The target was a ribosomal protein from Staphylococcus gallinarum.

Target sequence: MNKDQIINFLGLAMRAGKVKTGESVILNDLKKNKLKFVIVASDASENTTKVIKNKCDSNRVPMRIFASRVELGQALGKSERVNIGIYRSRFC

Starting nanobody, numbered sequentially along the chain: QVQLQESGGGLVQAGGSLRLSCAASGSIFGIIFMDWDRQAPGKQRELVATISVDGSTNYADSVKGRFTISRDNAKNTVYLQMNSLKPEDTAVYYCNALIVLASGDIDYYWGQGTQVTVSS

Backbone model:
């Protein structure tokens, strides 16, 4: 599986309601223990990355850097997106 | 449905080397990330190294230049080459992975851990 195939799968997951994007949504849903993983774009700002990383760390949810904001936006059928939250099955 | 199997841990003298392996098995369509974490007694679990599907790597500052993560996509296996080991590297090392299942679901998996002990 290559990067483009992963990006296509993220788009399918968005249409299936298994992932969401948006800093406020993700930060709130981390606090509610709805997320199992967070992806942050490699070109997200330092402030955005730090805020999301700190929230992930405090809620014991793994966060990793993957792709660009343009690539994540294209995957989700949106303009540029800096984050993706992957939801636990009971919340999607 | 997916299992992560770590191997390669053990006792080694300071300055020595170990190579950890983690094989993923099950109904896997693809692996987005494979990681190594570690946890020493009484310490918080910390990310040691990660490798993504595009081959990008990241390391904790404490291991940069000493540890190398690599993957074999044909075997769904990740390796951690640990050189110049220090007593501070003593911990249980856990393999983790973010996996796309053959069903199309995306899940995060953890191994049971392998002990690494570095004697002075």

All structures and binding effects here were computed rather than measured, and may be mistaken.

The binder with T50V was predicted to match the starting design. In CDR2, threonine only grazed the target's R64, and the similarly sized valine did the same. The hydroxyl apparently contributed little, and the starting sequence remained the working design.

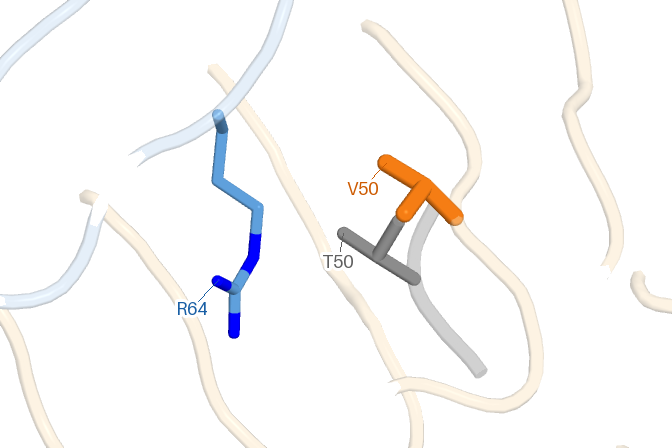
T50V beside target R64, with the old side chain in gray, the new one in orange and target residues in blue. Throughout, dashed lines are the polar contacts of just the one model drawn; the text goes by what most predictions agree on, which may be fewer bonds.

Predicted binding after F29L/V100F was about the same. Leucine in CDR1 kept the phenylalanine's contacts with target M1 and F9. In CDR3, valine had touched those same two residues, whereas the larger F100 lay against the target's helical I6, F9 and L10. Both positions stayed hydrophobic, which may explain the tolerance, and neither edit was kept.

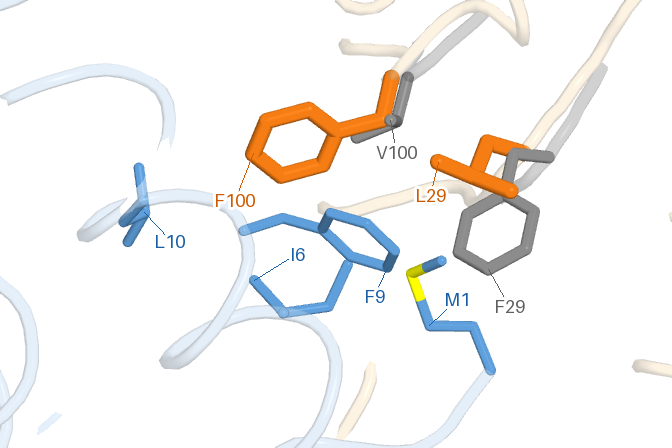
F29L/V100F with target M1, I6, F9 and L10.

With S103D/Y108S, both in CDR3, the modelled association with the target improved. Position 103 made no lasting contact in either form. Y108 had rested on target F37 and P62 and hydrogen-bonded to R64, while serine sat against K36 and F37. The binder's I106, D107 and W110 gained packing on target F9, K36 and P62 respectively, although its F33 and V53 lost some contacts. Removing the ring plausibly let CDR3 settle differently, but the two edits were not separated. This became the working design.

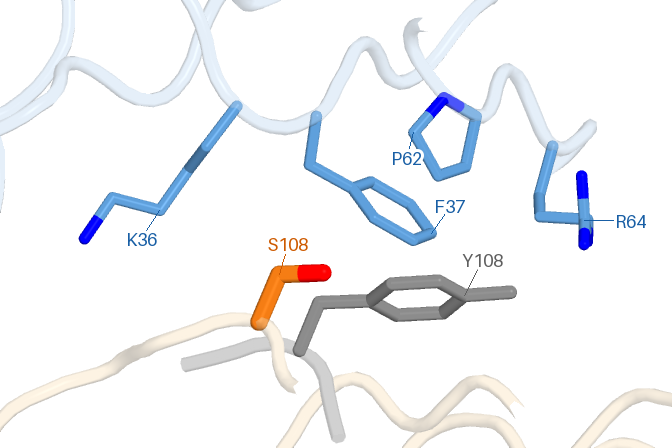
Y108S with target K36, F37, P62 and R64.

Carrying D105T/S108A, the binder was expected to bind about as before. Threonine in CDR3 still touched target K18 but gave up the aspartate's salt bridge. Alanine kept serine's contacts with target K36 and F37, while the binder's D107 stopped packing on K36. Unless the effects cancelled, neither that salt bridge nor the serine hydroxyl mattered much. The working design was unchanged.

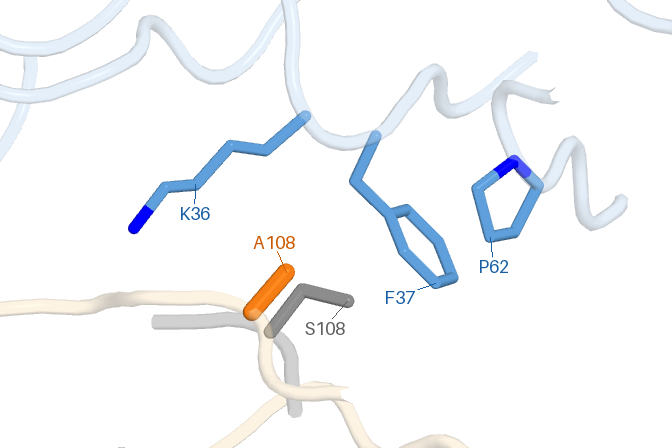
S108A with target K36, F37 and P62.

When F29Y/G104A was introduced into the working design, predicted binding weakened. Tyrosine kept the contacts with target M1 and F9, and alanine in CDR3 pressed on F9, which glycine had only brushed. The binder's L98 lost target I86, while its V53 regained N2. A hydroxyl near a nonpolar patch or a less flexible loop could have been responsible, but the contacts did not settle it. Both edits were dropped.

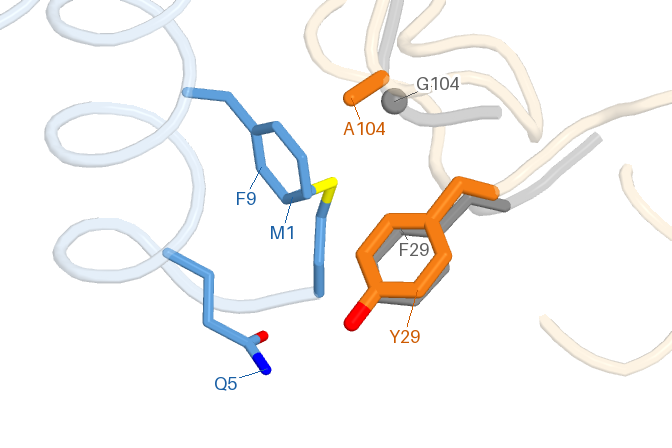
F29Y/G104A with target M1, Q5 and F9.

Computed affinity after D35W/N96T stood far below that of the working design. D35 in CDR1 had formed a salt bridge with target R64. Tryptophan covered F37, P62 and R64 but could not pair with the charge. In CDR3, threonine lost the asparagine's contact with target P62. The binder shifted, giving up contacts with target M1, L10 and K36 while making others. Replacing a charge partner with a bulky ring was a likely cost, though N96T may have shared the blame. Neither edit was retained.

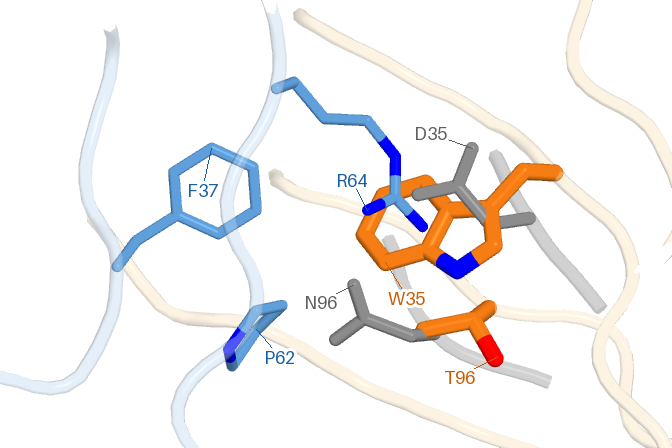
D35W/N96T with target F37, P62 and R64.

The binder with L98A was predicted to underperform the working design by a wide margin. This CDR3 leucine had lain against F37 and I86, hydrophobic residues on the target's strands. With alanine, no reliable binding arrangement emerged. A methyl group was probably too short to fill the space, and leucine stayed.

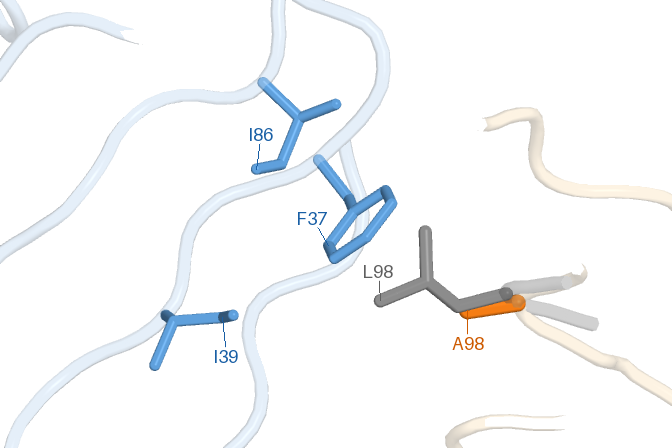
L98A with target F37, I39 and I86.

Predicted binding after L98Y was much weaker. Tyrosine kept target F37 but reached P62 and R64 in place of I86. The binder moved, and its I106 lost target L10 while D107 and S108 lost packing on K36. New contacts from its F33 and V53 did not compensate. The site seemed no better suited to a large ring than to alanine, and the edit was discarded.

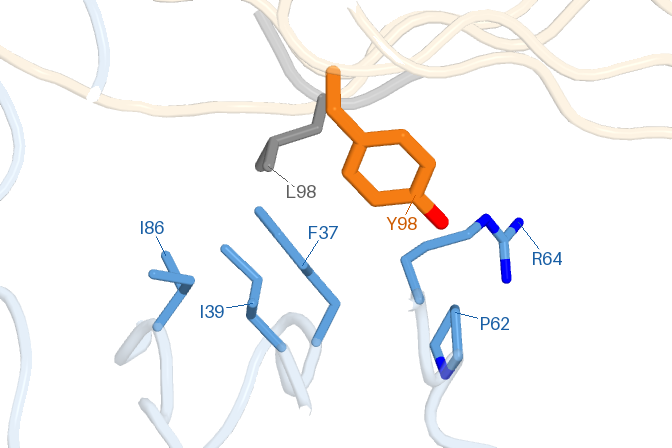
L98Y with target F37, I39, P62, R64 and I86.

With S108E, the modelled association deteriorated sharply. Serine had fitted against target K36 and F37, whereas glutamate left the binder without a dependable placement. A nearby lysine might seem to invite an acid, but a longer, charged side chain probably could not be accommodated beside F37. The working design kept serine.

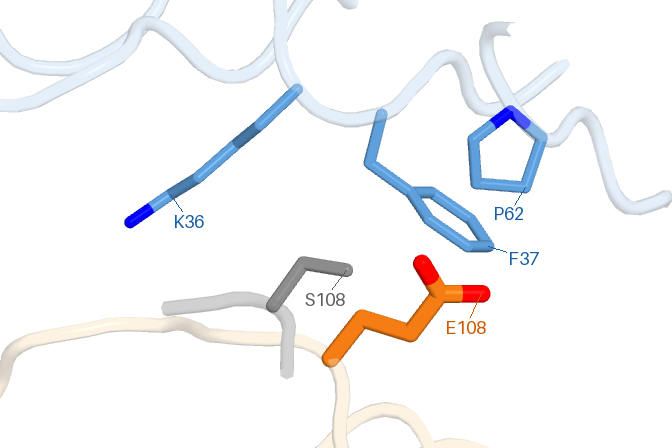
S108E with target K36, F37 and P62.

Bearing L98I, the binder was expected to bind far less readily. Isoleucine touched target F37 and R64 instead of F37 and I86. The binder's F33 lost target F37, and its D35 and L47 stopped packing on R64, despite new hydrogen bonds from N96 and I106. Isoleucine has leucine's size but branches closer to the backbone, so the three replacements together suggested a need for leucine's particular shape. L98 was retained.

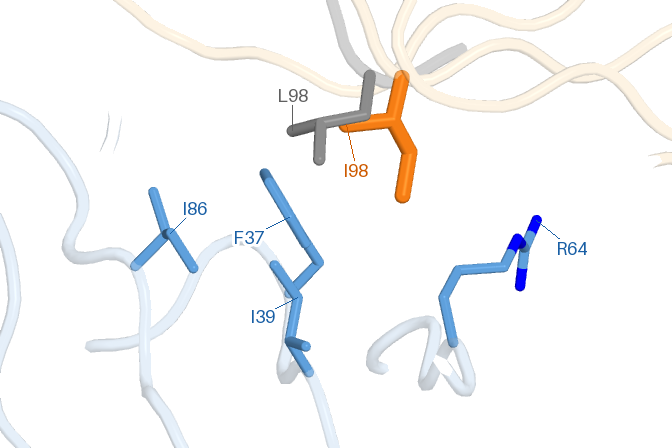
L98I with target F37, I39, R64 and I86.

When D105M was introduced into the working design, predicted binding improved. Aspartate had contacted only target K18, with which it formed a salt bridge. Methionine lay across the target's helical A13 and A16 as well as K18 and R90. Its long, flexible side chain presumably covered the alanines and the nonpolar stems of the basic residues, a surface that neither aspartate nor threonine had spanned. The edit joined the working design.

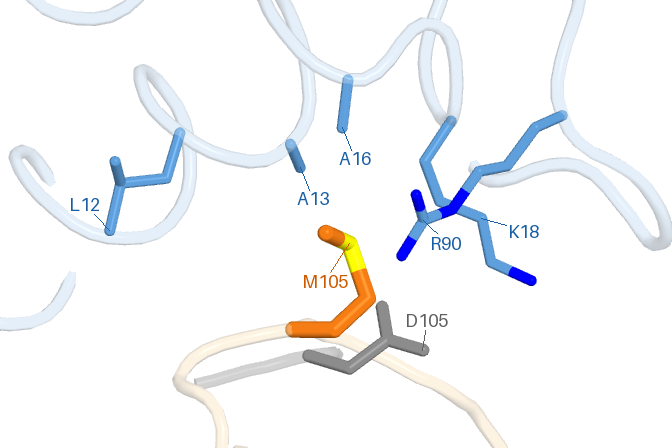
D105M with target L12, A13, A16, K18 and R90.

Computed affinity after I32F/S108Y fell well below that of the working design. In CDR1, phenylalanine added target I39 and F66 to isoleucine's contact with I6. Tyrosine at 108 added target P62 but lacked the backbone hydrogen bond to K36 that S108 made in the working design. The binder's W110 lost target P62, and its M105 lost A13. The returning ring may have displaced CDR3, though the effect of I32F alone remained unknown. Both were dropped.

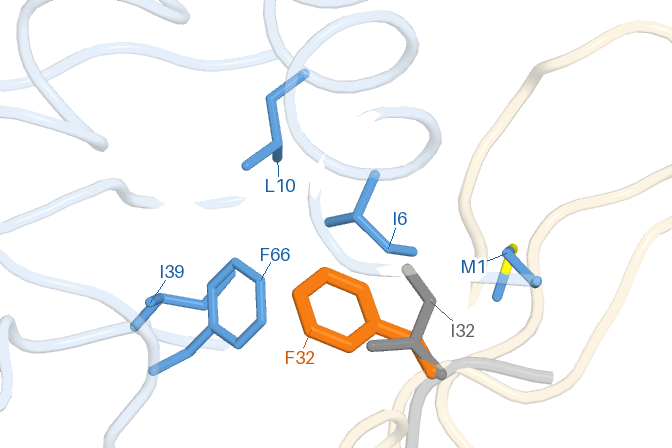
I32F with target M1, I6, L10, I39 and F66.

The binder with F29W/S108G was predicted to outbind the working design. Tryptophan offered a broader ring to the same target residues, M1 and F9. Glycine gave up serine's packing on target K36 and F37 but kept the backbone hydrogen bond to K36. The binder's I32 gained target M1, and its N96 hydrogen-bonded to R64. Either a larger hydrophobic surface at 29 or more room at 108 could have helped, and the two were carried forward together.

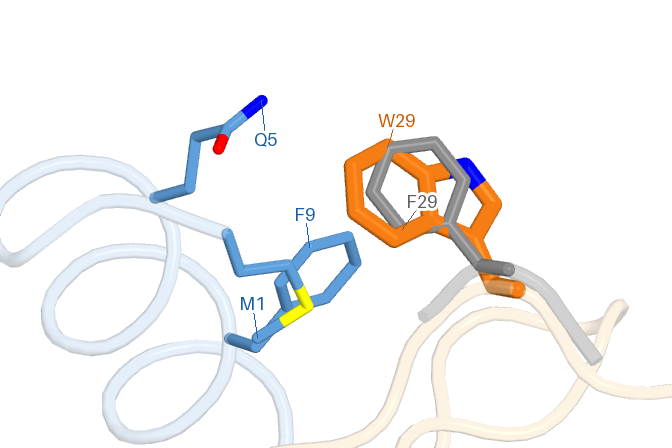
F29W with target M1, Q5 and F9.

Predicted binding after F33W/I106M was weaker. Tryptophan in CDR1 added target I39 to the phenylalanine's F37, R64 and F66, and methionine in CDR3 added I86 to the isoleucine's F9 and L10. However, target R64 lost its salt bridge with the binder's framework D37 and its hydrogen bond with N96, and the binder's M105 lost target R90. The extra packing apparently did not repay those losses, so neither edit was adopted.

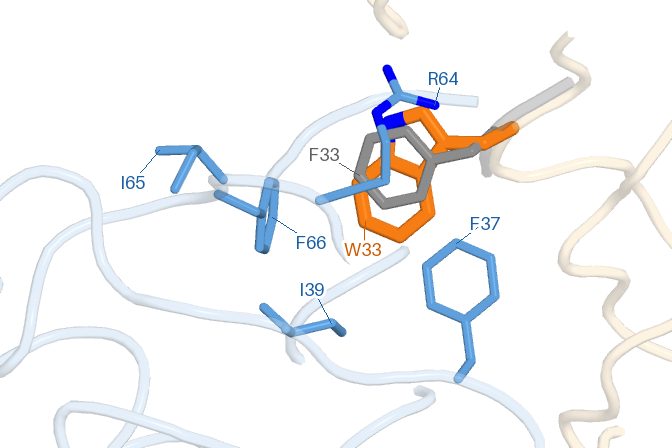
F33W with target F37, I39, R64, I65 and F66.

With G108Y, the modelled association deteriorated greatly. Tyrosine recovered its original contacts with target F37, P62 and R64, but glycine's backbone hydrogen bond to K36 disappeared. The binder's N96 lost both target P62 and R64, and its I32 lost M1. As a single edit, this was the clearest evidence against a ring at 108, which seemed to compete with N96 for the same surface. Glycine stayed.

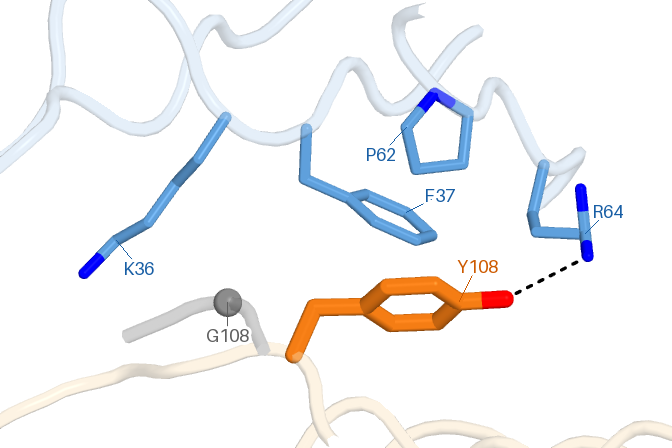
G108Y with target K36, F37, P62 and R64.

Given G104A/G108L, the binder was expected to bind much less readily. Alanine packed on target F9, L12 and A13, where glycine had only skimmed the first two. Leucine lay on target F37 and P62 without the backbone bond to K36, and the binder's N96 and I32 lost the same contacts as with G108Y. That resemblance pointed to bulk at 108, although G104A was never tried alone. Neither edit was kept.

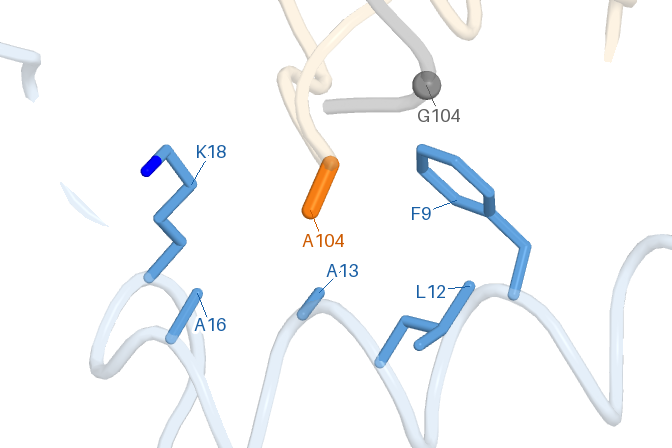
G104A with target F9, L12, A13, A16 and K18.

The best design overall carried F29W/S103D/D105M/Y108G. It was predicted to bind far better than the starting nanobody, with a confidently modelled interface.

Final sequence: QVQLQESGGGLVQAGGSLRLSCAASGSIWGIIFMDWDRQAPGKQRELVATISVDGSTNYADSVKGRFTISRDNAKNTVYLQMNSLKPEDTAVYYCNALIVLADGMIDGYWGQGTQVTVSS

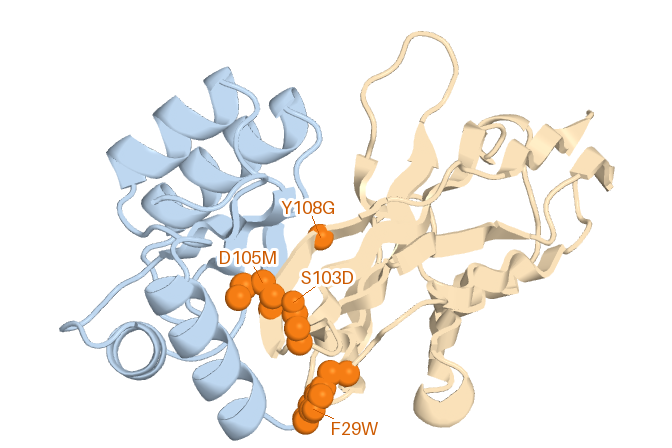
The final complex, with the target in pale blue, the binder in pale orange and side chains that differ from the start as orange spheres.

Taken together, the predictions favored hydrophobic cover for the target's M1, I6, F9 and L10, supplied by the binder's W29, I32, V53, V100 and I106. Target F37 was met by the binder's F33 and L98, and position 98 needed leucine over the smaller, larger and differently branched residues tried. At binder position 105, a long nonpolar side chain across target A13, A16, K18 and R90 was preferred to a short acid.

Among the polar contacts, the favored design surrounded target R64 with the binder's D35, D37 and N96, and paired its D107 with target K18 and K36. Binder position 108 did best when small, as glycine, serine or alanine, with glycine and serine able to hydrogen-bond through the backbone to target K36. The predictions argued against bulk or glutamate at 108 and against extra packing that cost R64 its polar partners. They also gave reason for caution about replacing the binder's G104, since both designs that did so fared worse.